Antibody variants against a bacterial DUF721 domain-containing protein

Target sequence: MQKISGILSKLLKQYGLEGKMLEYTMADKWEAIVGNTIATHTCPAGIRYKKLYILVDSPVWVQEMSFYKDELIEKVNNYFGKKIINDVYLKTGNILNGK

Starting antibody Fv: VH: QVQLQESGAGLVKPSETLSLTCGVAGGFDPFDDYSWIRQPPGKGLEWIGEIYYNGSTTYNPSLKSRVTISVDTSKSQFSLKLSSVTAADTAVYYCAREVMLSIDVFAFEYWGQGTLVTVSS VL: DIQMTQSPSILSASVGDRVTITCRASQSIGSALAWYQQKPGKAPTLVIYDASTRPSGVPSRFSGTESGTEFTLTISSLQPDDFATYYCQQDYSPHDTFGQGTKLEIK

The site lies mainly on the target's strands, where aromatic Y53 and Y89 sit among basic R48 and K91, with Y49 in an adjoining loop. Antibody residues are marked HC (heavy chain) or LC (light chain) and numbered sequentially along each chain; unmarked residues are the target's. All structures and outcomes here are computed predictions, unverified by experiment.

1. Q: What is the predicted effect on binding of P to M at HC position 30, D to E at HC 33 and D to E at HC 104? A: Negative, strongly so. Originally, HC P30 rests on K91, HC D33 pairs with R48, and HC D104 lies against like-charged E23. The variant cannot be placed reliably, leaving the cause open.

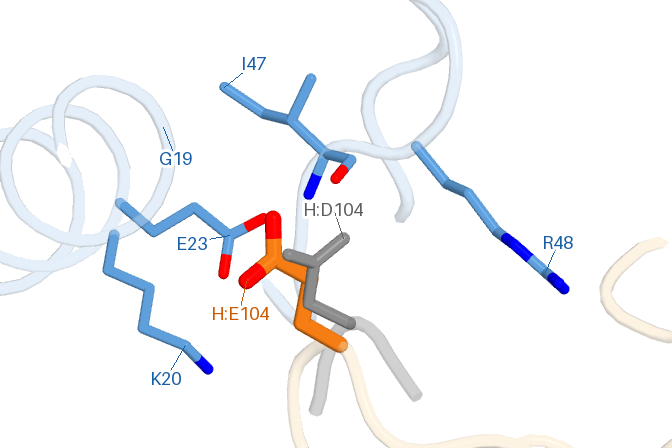
D to E at HC position 104 near target K20, E23 and R48, with the old side chain gray, the new orange and target residues blue. In every panel, a dashed line is a polar contact in that particular model; the text counts only contacts that most of the models share.

2. Q: Would I regret ordering D to Y at HC position 29 with I to E at HC 103? A: Probably; predicted binding gets much worse. No dependable pose emerges. Tyrosine cannot keep the HC D29 salt bridge to K91, and glutamate brings negative charge near E23, so either mutation could contribute.

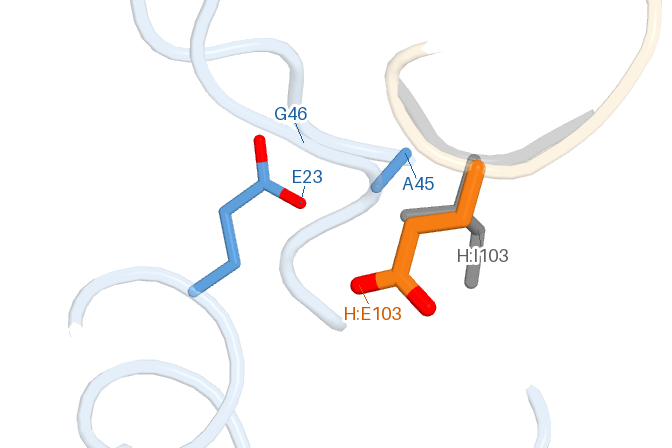
I to E at HC position 103, laid onto the earlier pose, with target E23, A45 and G46.

3. Q: Are P to N at HC position 30 and D to G at HC 104 expected to increase affinity? A: Yes, an increase is expected. HC N30 hydrogen-bonds to the L90 backbone. In CDR-H3, glycine removes the charge beside E23 and forms a backbone-to-backbone hydrogen bond with A45, which HC M100 now also contacts. Either mutation may help, and both enter the running best.

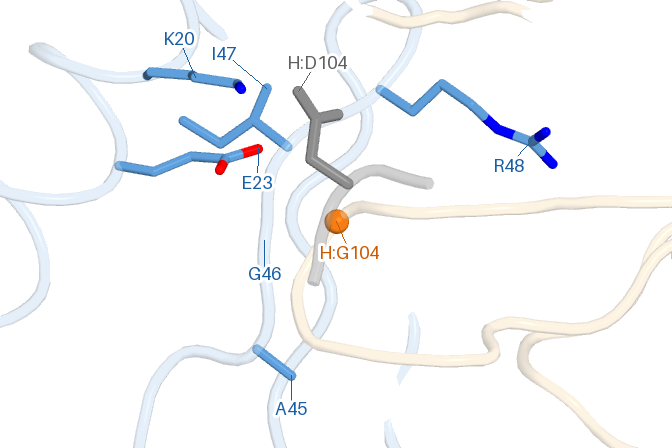
D to G at HC position 104, with target E23, A45 and G46.

4. Q: True or false: with D to T at HC position 33, the antibody is predicted to bind less tightly than the running best. A: False; it is modelled to bind much more tightly. This CDR-H1 residue gives up its salt bridge to R48, but LC D91 now packs against R48, HC Y53 meets Y89, and LC D96 hydrogen-bonds to Y49. With other acids already serving R48, a neutral residue may let the interface settle better. The mutation is kept.

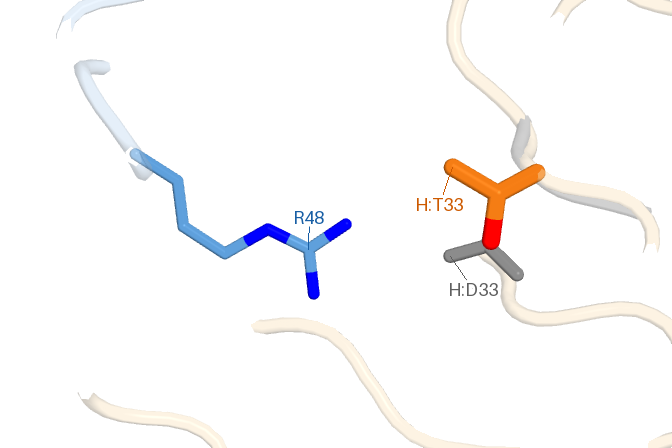
D to T at HC position 33, with target R48.

5. Q: How do F to I at HC position 31 and N to F at HC 54 compare with the running best? A: The variant probably underperforms it by far. HC F31 nestles among target Y53, I54, L55, Y89, L90 and K91, while HC N54 only grazes Y89. The new pose is uncertain, but losing the HC F31 ring is a plausible cause.

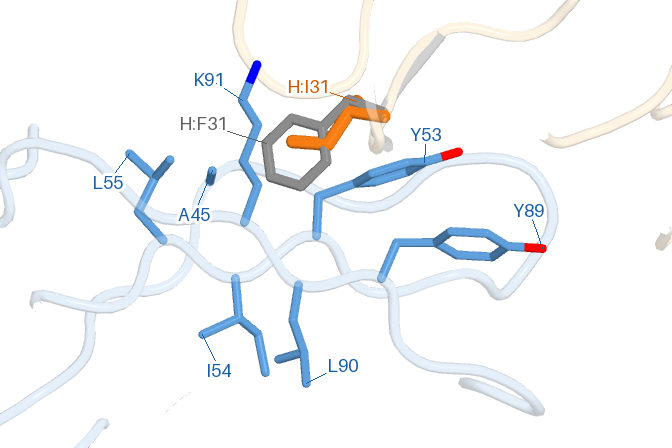
F to I at HC position 31, laid onto the earlier pose, with target Y53, L55, Y89 and K91.

6. Q: Will F to M at HC position 31 and I to L at HC 103 let the antibody engage more strongly? A: No, far less strongly in the prediction, with no reliable placement. Flexible methionine may be a poor substitute for a flat ring, and leucine could disturb the packing of HC I103 against A45.

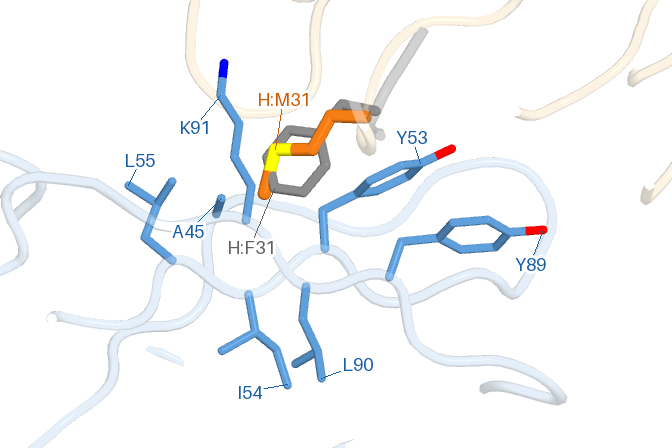
F to M at HC position 31, with target Y53, L55, Y89 and K91.

7. Q: What is the predicted effect on binding of T to P at HC position 33 and M to L at HC 100? A: Negative, by a wide margin. HC T33 only brushes R48, whereas HC M100 lies against target Y53. Proline might distort CDR-H1 and branched leucine might fit poorly, but there is no trustworthy pose to check.

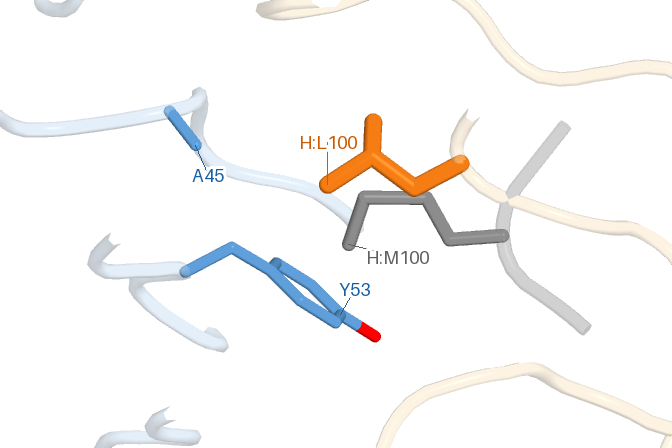
M to L at HC position 100, with target A45 and Y53.

8. Q: Would I regret ordering Y to F at HC position 52, D to S at LC 91 and P to R at LC 94? A: Probably; predicted binding gets worse. HC F52 loses the hydrogen bond to target Y53, LC S91 loses the salt bridge to R48, and LC R94 puts positive charge near K51. The charge changes in CDR-L3 are reasonable suspects, though neither is isolated.

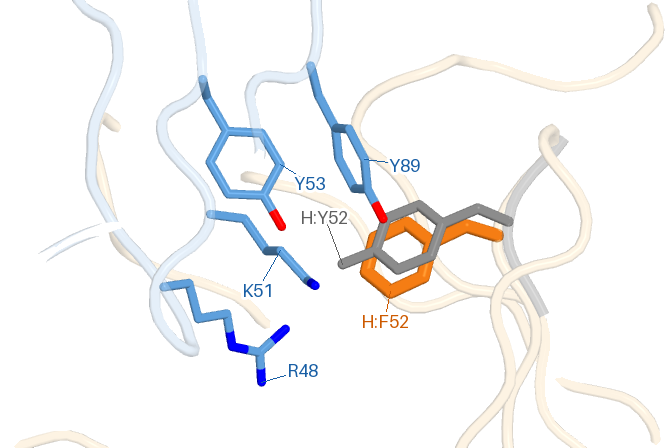
Y to F at HC position 52, with target K51, Y53 and Y89.

9. Q: Are Y to P at HC position 52 and E to R at HC 98 expected to increase affinity? A: No; a decrease is expected. Proline keeps contact with Y89 but loses target K51 and Y53. At HC 98, a salt bridge to R48 becomes a meeting of two positive charges, which probably repel. LC D91 also loses contacts.

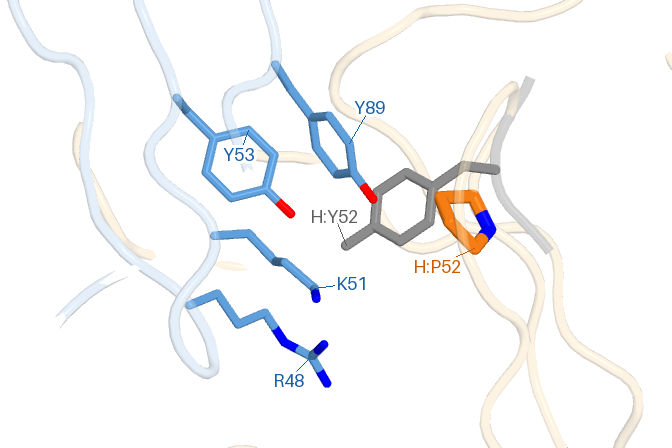
Y to P at HC position 52, with target K51, Y53 and Y89.

10. Q: True or false: E to A at HC position 98, M to L at HC 100 and Y to R at LC 92 loosen predicted binding. A: True, it is modelled as far looser. HC A98 no longer reaches R48, HC L100 loses target Y53, and LC R92 stays peripheral. HC E50 picks up a salt bridge to R48, apparently without making up the loss.

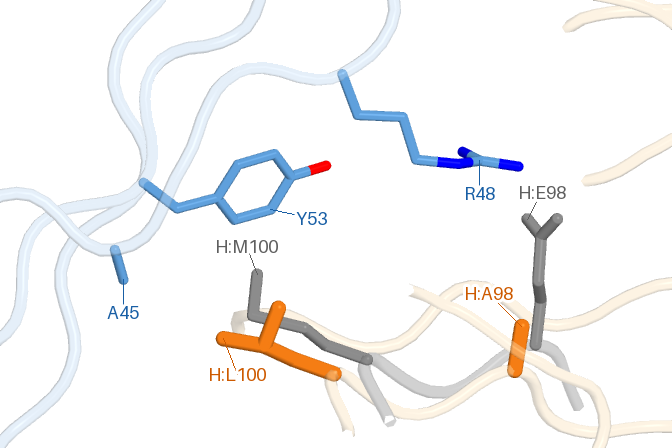
M to L at HC position 100 and E to A at HC 98, with target A45, R48 and Y53.

11. Q: How does F to I at HC position 31, alone, compare with the running best? A: It probably underperforms it severely. This single mutation is enough to leave the complex without a credible pose. Isoleucine is hydrophobic too, so the patch around target Y53, L55 and Y89 seems to need the ring's size and shape.

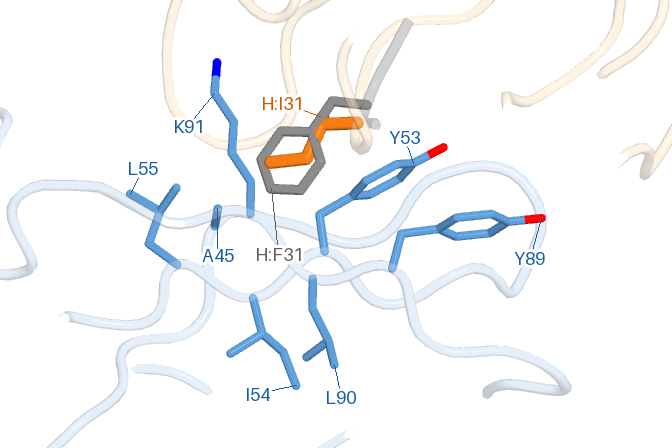
F to I at HC position 31, with target Y53, L55, Y89 and K91.

12. Q: Will F to T at HC position 106 let the antibody engage more strongly? A: No, predicted engagement is much weaker. The CDR-H3 phenylalanine lies against both R48 and target Y53. Threonine hydrogen-bonds to R48 but leaves the tyrosine, and the links from HC G104 to A45 and LC D50 to K20 disappear. The ring probably braces the surrounding interface.

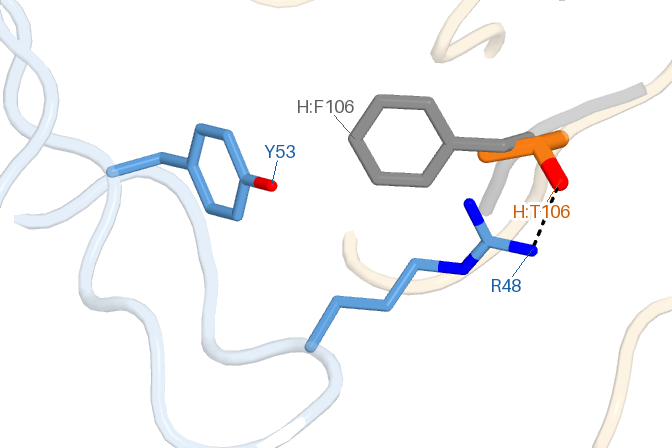
F to T at HC position 106, with target R48 and Y53.

13. Q: What is the predicted effect on binding of G to Y at LC position 30, Y to W at LC 92 and S to I at LC 93? A: Negative. LC Y30 gains packing and a hydrogen bond with E18, LC W92 remains marginal, and LC I93 keeps the backbone hydrogen bond to Y49. These contacts do not explain the decline.

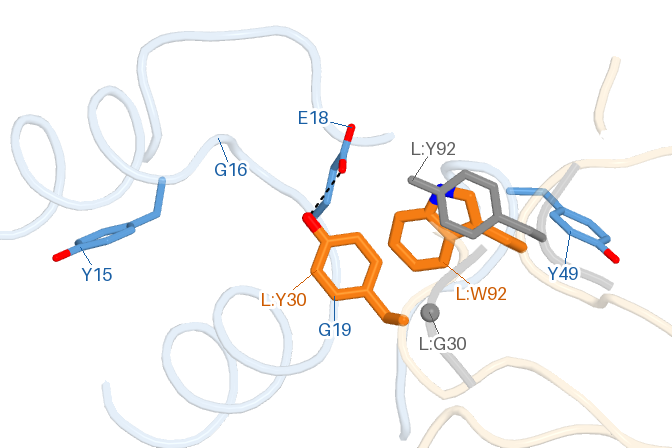
G to Y at LC position 30 and Y to W at LC 92, with target G16, E18 and Y49.

14. Q: Would I regret ordering N to D at HC position 54, S to T at LC 31 and D to L at LC 96? A: No, predicted binding improves. In CDR-H2, HC D54 packs against Y89 and hydrogen-bonds to it, despite nearby D87. LC T31 still just skims K20, while LC L96 gives up a hydrogen bond to Y49. The Y89 contacts may outweigh the losses, but no mutation is tested alone. All three join the running best.

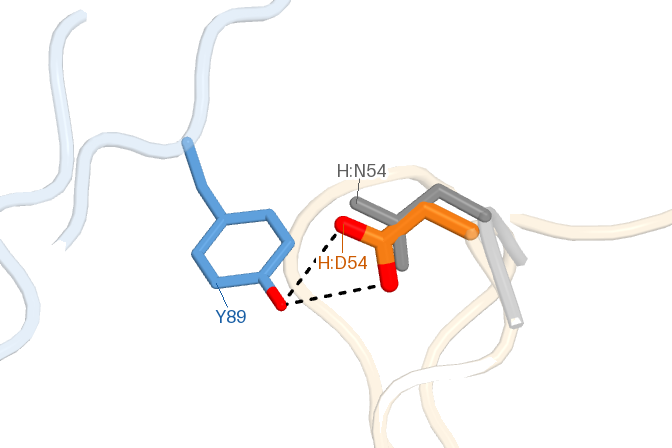
N to D at HC position 54, with target Y89.

15. Q: Is Y to K at HC position 52 expected to increase affinity? A: No; little change is expected. Lysine stays against Y89 but drops the contacts with target K51 and Y53. HC S56 replaces HC D54 in hydrogen-bonding to Y89. The hydrogen bond from HC Y52 thus appears dispensable here. The running best keeps its tyrosine.

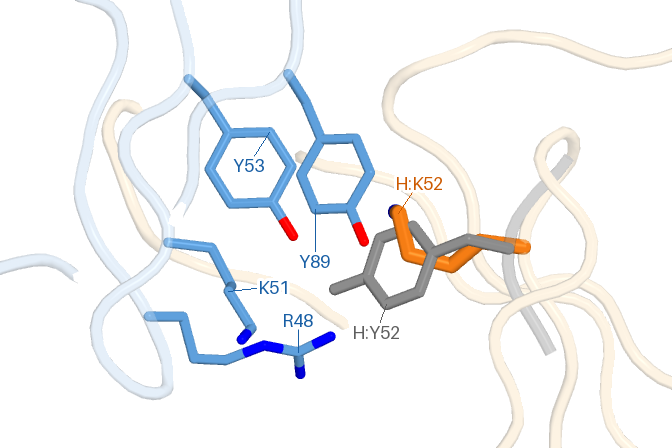
Y to K at HC position 52, with target K51, Y53 and Y89.

16. Q: True or false: M to L at HC position 100 with P to R at LC 94 loosens predicted binding. A: True, computed binding is much weaker, and the pose is unresolved. HC M100 spans target A45 and Y53 in the running best, and LC P94 rests on Y49. Every variant with HC L100 fares much worse, which suggests a preference for methionine, although other mutations always accompany it.

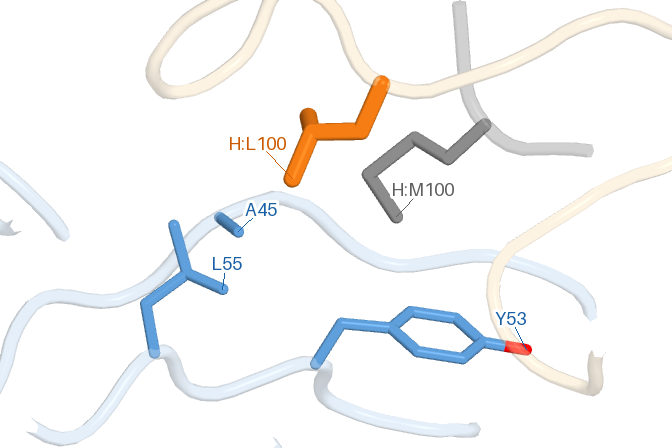
M to L at HC position 100, with target A45, Y53 and L55.

17. Q: How do T to F at LC position 31, Y to L at LC 92 and S to I at LC 93 compare with the running best? A: The variant probably falls far short. LC 31 and LC 92 make only glancing contact before and after, while LC 93 loses its backbone hydrogen bond to Y49. Isoleucine keeps that bond in trial 13, so this combination may shift the loop. The contacts explain the large drop only partly.

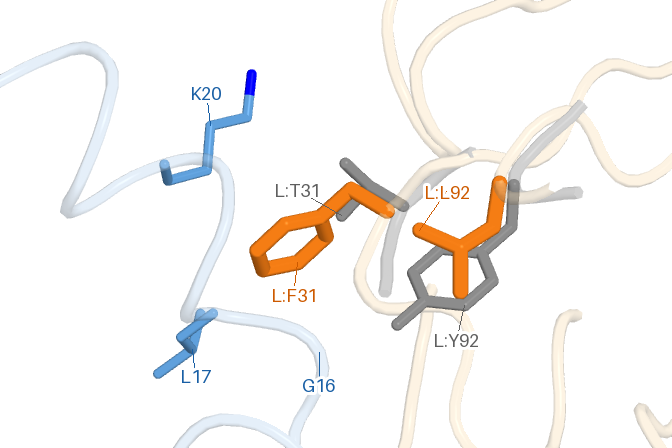
T to F at LC position 31 and Y to L at LC 92, with target G16, L17 and K20.

The overall best carries the mutations of trials 3, 4 and 14: HC N30, HC T33, HC D54, HC G104, LC T31 and LC L96. It is predicted to bind far better than the start, with a confidently modelled interface.

Final sequence: VH: QVQLQESGAGLVKPSETLSLTCGVAGGFDNFDTYSWIRQPPGKGLEWIGEIYYDGSTTYNPSLKSRVTISVDTSKSQFSLKLSSVTAADTAVYYCAREVMLSIGVFAFEYWGQGTLVTVSS VL: DIQMTQSPSILSASVGDRVTITCRASQSIGTALAWYQQKPGKAPTLVIYDASTRPSGVPSRFSGTESGTEFTLTISSLQPDDFATYYCQQDYSPHLTFGQGTKLEIK

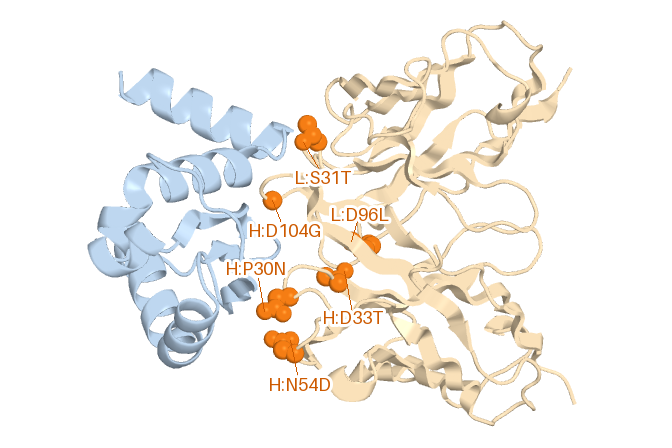
The final complex, with the target pale blue, the antibody pale orange and side chains that differ from the start as orange spheres.

The predictions favor aromatic rings at HC 31, on the patch around target Y53, L55 and Y89, and at HC 106, against target R48 and Y53. They also favor threonine over aspartate at HC 33, even at the cost of a salt bridge. Single mutations support all three preferences and show that HC 52 tolerates lysine.

Less directly, the predictions favor methionine at HC 100, acids at HC 98 and LC 91 to pair with R48, and an acid at HC 29 for K91. Glycine at HC 104 and asparagine at HC 30 suit the target's strand backbone, while aspartate at HC 54 engages Y89. They argue against negative charge near E23, arginine facing R48 or K51, and combinations of bulky replacements along the light-chain edge, where CDR-L3 holds Y49.